Design review of a minibinder against bacterial lumazine synthase

This site on bacterial 6,7-dimethyl-8-ribityllumazine synthase mixes exposed hydrophobic side chains with charged ones, most of them acidic, across helices and loops. A binder has to cover the nonpolar surface while leaving the polar groups beside it either paired or in contact with water.

Target sequence: MTHHEGDLRAPQGARFAIIASRWNPRIVDALVAGARATFDGHGVAADDVDVVRVPGAWEIPLAAARLAQGGRHAAIVALGCVVRGDTRHFEHVADRCADGLARVQLDHGVPVANGVLAVDEQADAENRAGGSHGNKGEECALVALEMASLLAVLA

Starting design, a 93-residue minibinder: HYYYGLSPDEYTPEEREELAQFEELVEEHLAASGKDRFEELDASGLRALAARFRERYPGASAKLAFQFYLYFEYRPYFREHPENFRVVLDALA

Predicted starting complex, target first:
Amino acid sequence: MTHHEGDLRAPQGARFAIIASRWNPRIVDALVAGARATFDGHGVAADDVDVVRVPGAWEIPLAAARLAQGGRHAAIVALGCVVRGDTRHFEHVADRCADGLARVQLDHGVPVANGVLAVDEQADAENRAGGSHGNKGEECALVALEMASLLAVLA
Amino acid sequence: HYYYGLSPDEYTPEEREELAQFEELVEEHLAASGKDRFEELDASGLRALAARFRERYPGASAKLAFQFYLYFEYRPYFREHPENFRVVLDALA
Repeated sequence: MTHHEGDLRAPQGARFAIIASRWNPRIVDALVAGARATFDGHGVAADDVDVVRVPGAWEIPLAAARLAQGGRHAAIVALGCVVRGDTRHFEHVADRCADGLARVQLDHGVPVANGVLAVDEQADAENRAGGSHGNKGEECALVALEMASLLAVLA
Repeated sequence: HYYYGLSPDEYTPEEREELAQFEELVEEHLAASGKDRFEELDASGLRALAARFRERYPGASAKLAFQFYLYFEYRPYFREHPENFRVVLDALA
């Protein structure tokens, strides 16, 4: 039996992208800061991380698809925040974003770590953007590192 | 497999045992190095810790879990000194 796992080291020369929506900017900026600090702390130079801003979570899958089509990134981190009171159809937005990101992964073979928060209350998002439950941006950057390194050995 | 970013109440019994073994490994290393705190280890001490890990865990199956353990257990130190975590990552490769 051969065991394959990723690593928290990025593959040599790997580039990453962060796609971040603008809605709920205090939350999303904290998620971006967490992801960027994590990439830096794991040896990914700032010049090897592209940051792409989009209006809202609805636009994230299209940006991810375009980046994945370009073939330049070992993994993509998607960051956003949708709070139930911000839109009447917040579940639809969150679900369609997640479905779109899953599609991008399979269509292009590029990992997409989904850090789009879909929460009932603002406090729940704050808790996951540097509060009591850590930083989802940090977590997603770790997922991106792990998946990029895993896929490199599976190829 | 070790779940990263999880609270202790989300760990399985097997994960809790693995974390206890990692904690023991680090404590043994500190004692052997004459150090009281993890943050007293320099790059040479971190490479020696990685060597001790590989001796106890031949093969790759616990490496990722140990990387996560060290990162989260000593997160403030590694956030302040990212060069030291890079030493750990390189030594465990």

Nothing here has been assayed; all structures and effects on binding are predicted by a model.

The starting binder engages mainly through helices 3 and 4. Its Leu64, Phe68, Tyr71, Phe72 and Leu89 cover the surface around target Leu8 and Leu142, while its Lys63, Arg75 and Asp90 form salt bridges with target Asp7, Glu138 and Arg9, respectively. Each step changes the current lead, initially this design.

Step 1 combines K63Y in helix 3 with L89Y in helix 4, and is flagged for a large predicted loss of affinity. Binder Lys63 pairs with target Asp7, and binder Leu89 rests against target Leu8, Arg9 and His42. The variant cannot be placed reliably on the target. Lost charge or added aromatic bulk could be responsible, and neither change is kept.

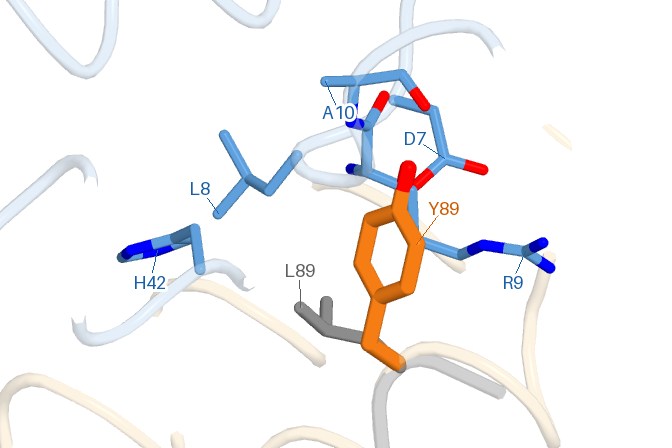
L89Y overlaid on the earlier pose near target Leu8, Arg9 and His42, with the old side chain gray, the new one orange and target residues blue. Here and below, any dashes link polar atoms that lie close in one sampled model; a bond that most other predictions lack is treated as absent in the text.

Step 2 makes R86M and L89I, both in helix 4, and the computed verdict is strongly destabilizing for binding. In the current lead, Arg86 touches target Gly43; the variant's contacts are uncertain. Methionine removes a charge, and isoleucine branches closer to the backbone than leucine, which may spoil the fit near target Leu8. Both changes are dropped.

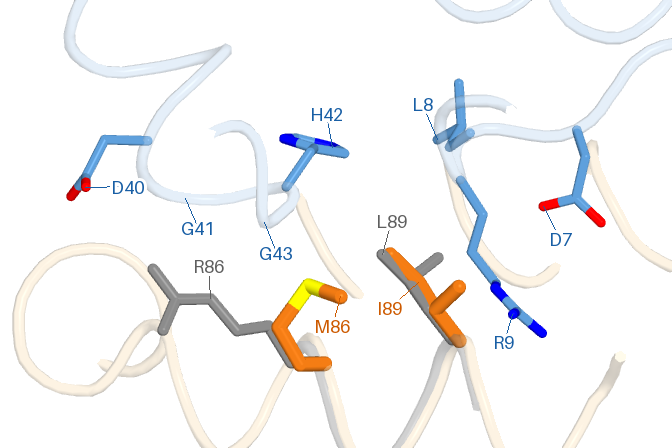
R86M and L89I overlaid on the earlier pose near target Leu8, Arg9, His42 and Gly43.

Step 3 introduces Y4M, Q67V and F68V, which sharply lower predicted affinity. Binder Tyr4, in the N-terminal loop, lies against target Val143. On helix 3, Gln67 hydrogen bonds to target Asp7 and the Leu8 backbone, and binder Phe68 spans target Leu8 and Leu142. No dependable complex emerges for the variant, plausibly because valine offers neither the hydrogen bonds nor the reach. The current lead stays.

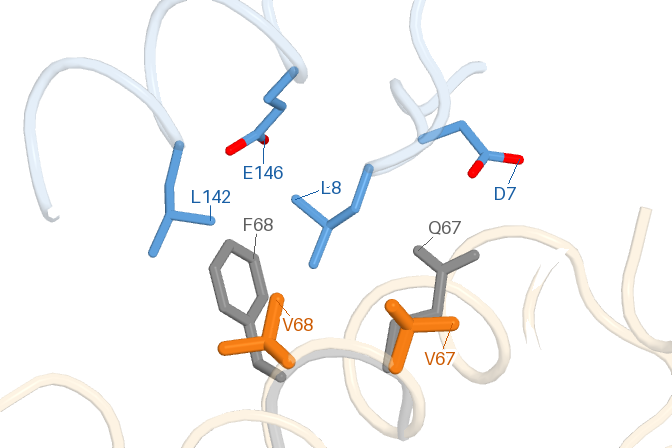
Q67V and F68V overlaid on the earlier pose near target Asp7, Leu8, Leu142 and Glu146.

Step 4 pairs L64S with Q67R, and the complex is expected to be much looser than with the current lead. Binder Leu64 covers target Gly6, Asp7, Leu8 and Glu146. A small polar serine probably gives up that cover, and arginine may not reproduce glutamine's hydrogen bonds. The variant's position is too uncertain to check either idea, and it is set aside.

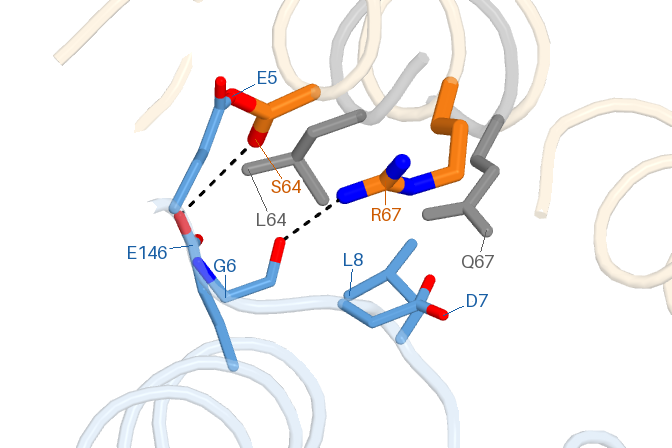
L64S and Q67R with target Gly6, Asp7, Leu8 and Glu146.

Step 5, H1Q with F68L, is flagged for a predicted affinity loss. Binder His1 has no steady partner, so suspicion falls on losing the ring that reaches target Leu8 and Leu142. The changes are not separated, however, and the model cannot settle on a binding arrangement. Neither is retained.

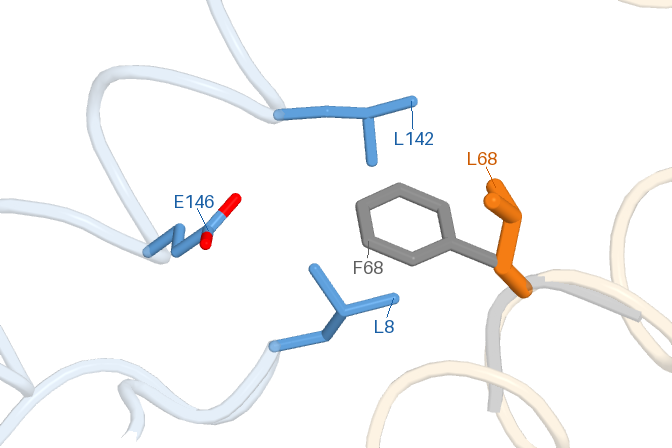
F68L overlaid on the earlier pose near target Leu8, Leu142 and Glu146.

Step 6 makes Y4N and Y71Q, modelled as strongly destabilizing for binding. Binder Tyr71, on helix 3, lies against target His42, Glu138 and Leu142 and hydrogen bonds to the glutamate. Amides can still donate hydrogen bonds, but lack the broad faces that the two tyrosines offer here and at target Val143. That may be why no reliable placement is found. The starting design remains the current lead.

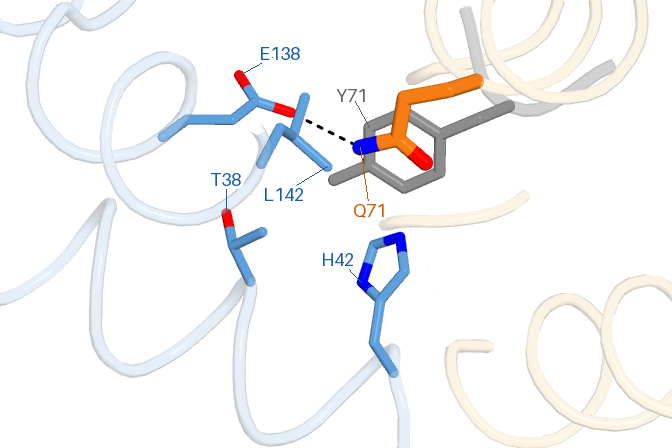
Y71Q with target Thr38, His42, Glu138 and Leu142.

Step 7 introduces A60P, F68Y and F85N, which raise predicted affinity. Binder Tyr68 keeps the ring contacts with target Leu8 and Leu142 and adds a hydrogen bond to target Glu146. On helix 4, Asn85 replaces phenylalanine's packing against target His42 with hydrogen bonds to that residue and the Gly41 backbone. Binder Pro60 meets target His3, whereas alanine only grazes target Glu5.

The new polar pairings plausibly outweigh two losses, the hydrogen bond from binder Gln67 to target Asp7 and the contact of binder Arg86 with target Gly43. No single change can take the credit, and all three enter the current lead.

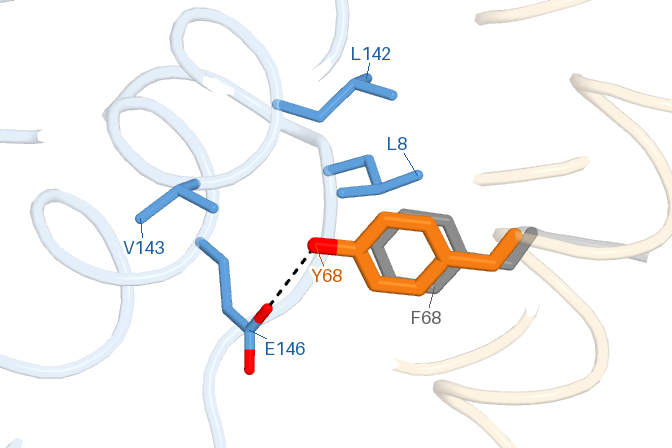
F68Y with target Leu8, Leu142, Val143 and Glu146.

Step 8 adds Q67K and F72L on helix 3, and the complex is predicted to be tighter. Binder Lys67 trades glutamine's hydrogen bond to the target Leu8 backbone for a salt bridge with target Asp7, a natural match for this acidic stretch of loop. The smaller binder Leu72 still reaches target Leu142. Elsewhere, binder Ser7, Tyr71 and Arg79 gain contacts with target His133, Thr38 and Ala37, respectively, while the losses include Tyr71's hydrogen bond to target Glu138. The gain may reflect charge pairing, resettling of the helix, or both. Both changes carry forward.

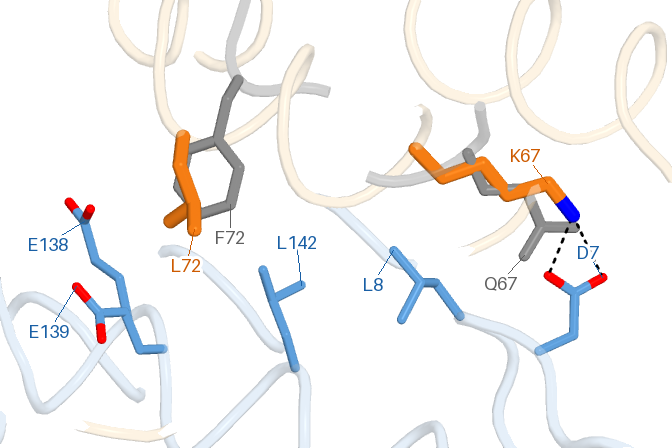
Q67K and F72L with target Asp7, Leu8, Glu138 and Leu142.

Step 9 combines Y3K, R79K and D90W, and is flagged for a large drop in computed affinity. Binder Tyr3 only brushes target Glu139, but binder Arg79 and Asp90 form salt bridges with target Glu138 and Arg9. Tryptophan cannot replace the negative charge, and lysine has less reach than arginine. These are possible causes only, since the variant has no trustworthy bound structure. It is discarded.

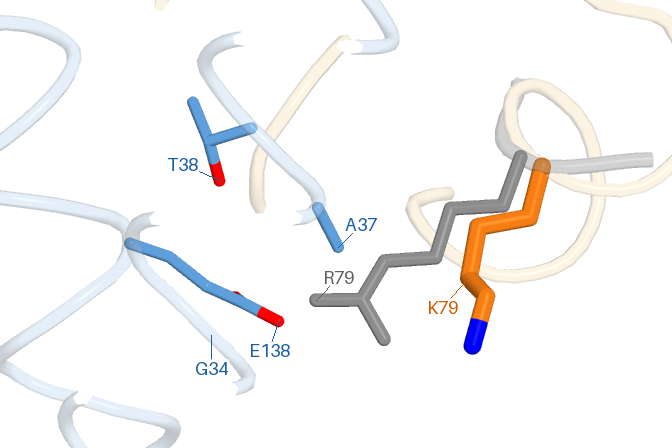
R79K overlaid on the earlier pose near target Ala37, Thr38 and Glu138.

Step 10 makes P8Y and L64W, and the predicted verdict is severely destabilizing for binding. Binder Pro8 sits at the fringe near target His133, while binder Leu64 fits against target Leu8 and Glu146. An indole may be too large for that space, though the model gives no firm placement to show it. The current lead is unchanged.

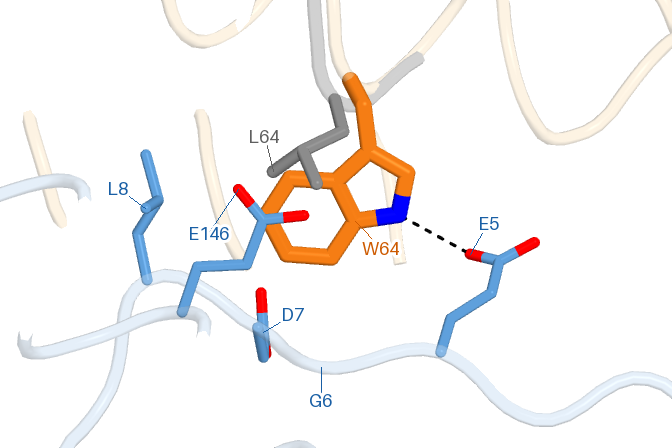
L64W with target Glu5, Asp7, Leu8 and Glu146.

Step 11 introduces Y4P, Y68R and R79V, which lower predicted affinity. Binder Arg68 still touches target Leu8 and Leu142 and forms a salt bridge with Glu146, but lacks tyrosine's hydrogen bonds to the target backbone at Leu142 and Val143. Binder Val79 loses target Ala37 and Glu138, and position 4 stays marginal. Binder Asn85 also loses its bond to target His42. The new charge pair apparently cannot cover these losses, and the changes are dropped.

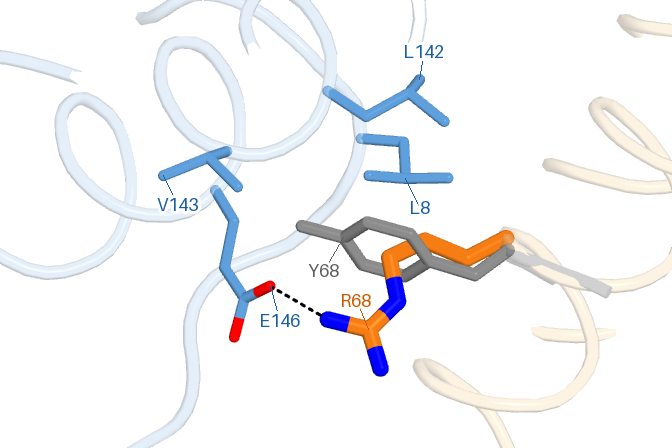
Y68R with target Leu8, Leu142, Val143 and Glu146.

Step 12 pairs R79K with D90T, and the modelled complex is looser than with the current lead. Neither new side chain holds a steady contact, so their salt bridges to target Glu138 and Arg9 both disappear. Lysine keeps the charge yet loses the partner, suggesting that position 79 depends on arginine's length and forked end. The cost cannot be divided between the changes, and neither is kept.

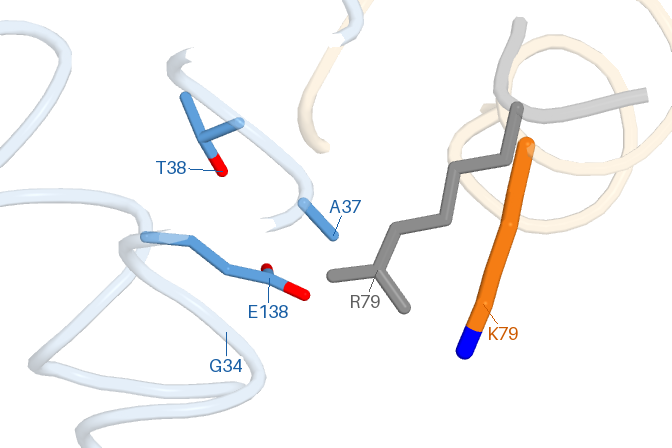
R79K with target Gly34, Ala37, Thr38 and Glu138.

Step 13, with Y2L, Y4R and D9S, is flagged as making little difference to predicted affinity. Binder loop positions 2 and 9 have no steady contact before or after, and Arg4, like the tyrosine, only skims target Glu139. A positive charge near an acid does not guarantee a salt bridge. The current lead stays.

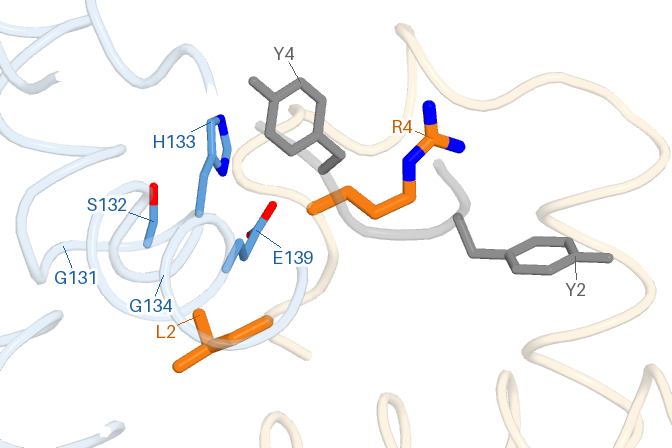
Y4R and Y2L near target His133, Gly134 and Glu139, with the old binder overlaid on the new pose.

Step 14 makes S7Y and L64H, computed to be destabilizing for binding. Binder His64 hydrogen bonds to target Glu5 but gives up leucine's contacts with target Leu8 and Glu146. Binder Tyr7 loses serine's contact with target His133 and scarcely reaches target Arg128. Although binder Lys63 gains a salt bridge to target Glu5, the polar gains seem not to repay the lost packing. Neither change carries forward.

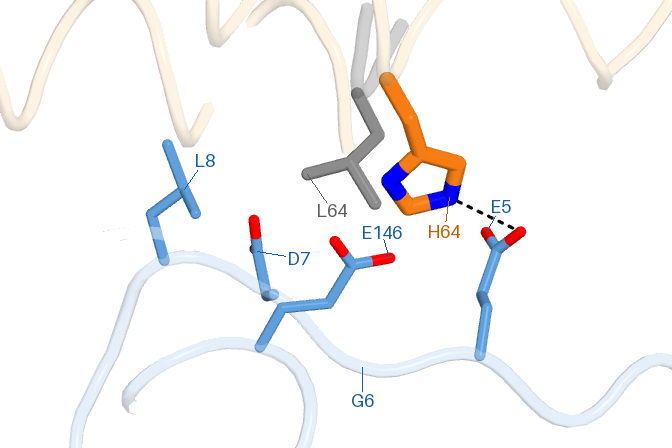
L64H with target Glu5, Leu8 and Glu146.

Step 15 introduces H1S and E15Q, which raise predicted affinity. Where histidine has no steady partner, binder Ser1 uses its backbone to hydrogen bond with the target His133 backbone and with target Glu139. The smaller side chain may let the terminus approach more closely. Binder Gln15, on helix 1, makes no steady contact, though removing a negative charge could help against an acidic site. Binder Lys67 and Leu89 also gain contact with target Leu8, while binder Ser7 leaves target His133. Both changes are kept.

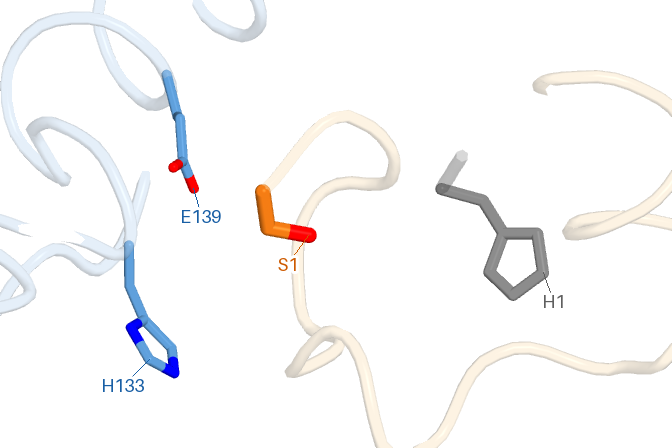
H1S near target His133 and Glu139, with the old binder overlaid on the new pose.

The design from step 15 is the best overall, carrying H1S, E15Q, A60P, Q67K, F68Y, F72L and F85N. It is predicted to bind far better than the start, with moderate confidence in the modelled interface.

Final sequence: SYYYGLSPDEYTPEQREELAQFEELVEEHLAASGKDRFEELDASGLRALAARFRERYPGPSAKLAFKYYLYLEYRPYFREHPENNRVVLDALA

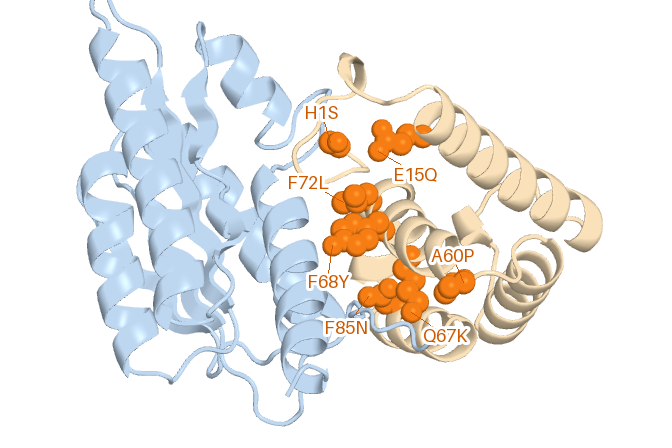
The final complex, with the target pale blue, the binder pale orange and side chains that differ from the start as orange spheres.

The predictions favor a hydrophobic center over target Leu8 and Leu142, supplied by binder leucines at 64, 72 and 89 and tyrosines at 68 and 71, with Tyr68 also bonding to target Glu146. Around it they favor matched polar partners: binder Lys67 for target Asp7, binder Arg75 and Arg79 for target Glu138, binder Asp90 for target Arg9, and binder Asn85 for target Gly41 and His42. A small first residue appears to suit the edge at target His133 and Glu139, while binder positions 2 and 9 look tolerant.

Because every step bundles changes, these preferences are inferences. On that footing, the predictions argue against polar or oversized residues at binder position 64, removing the rings at 68 or 71, reshaping Leu89, and giving up the salt bridges at 79 and 90, even through a change that preserves charge.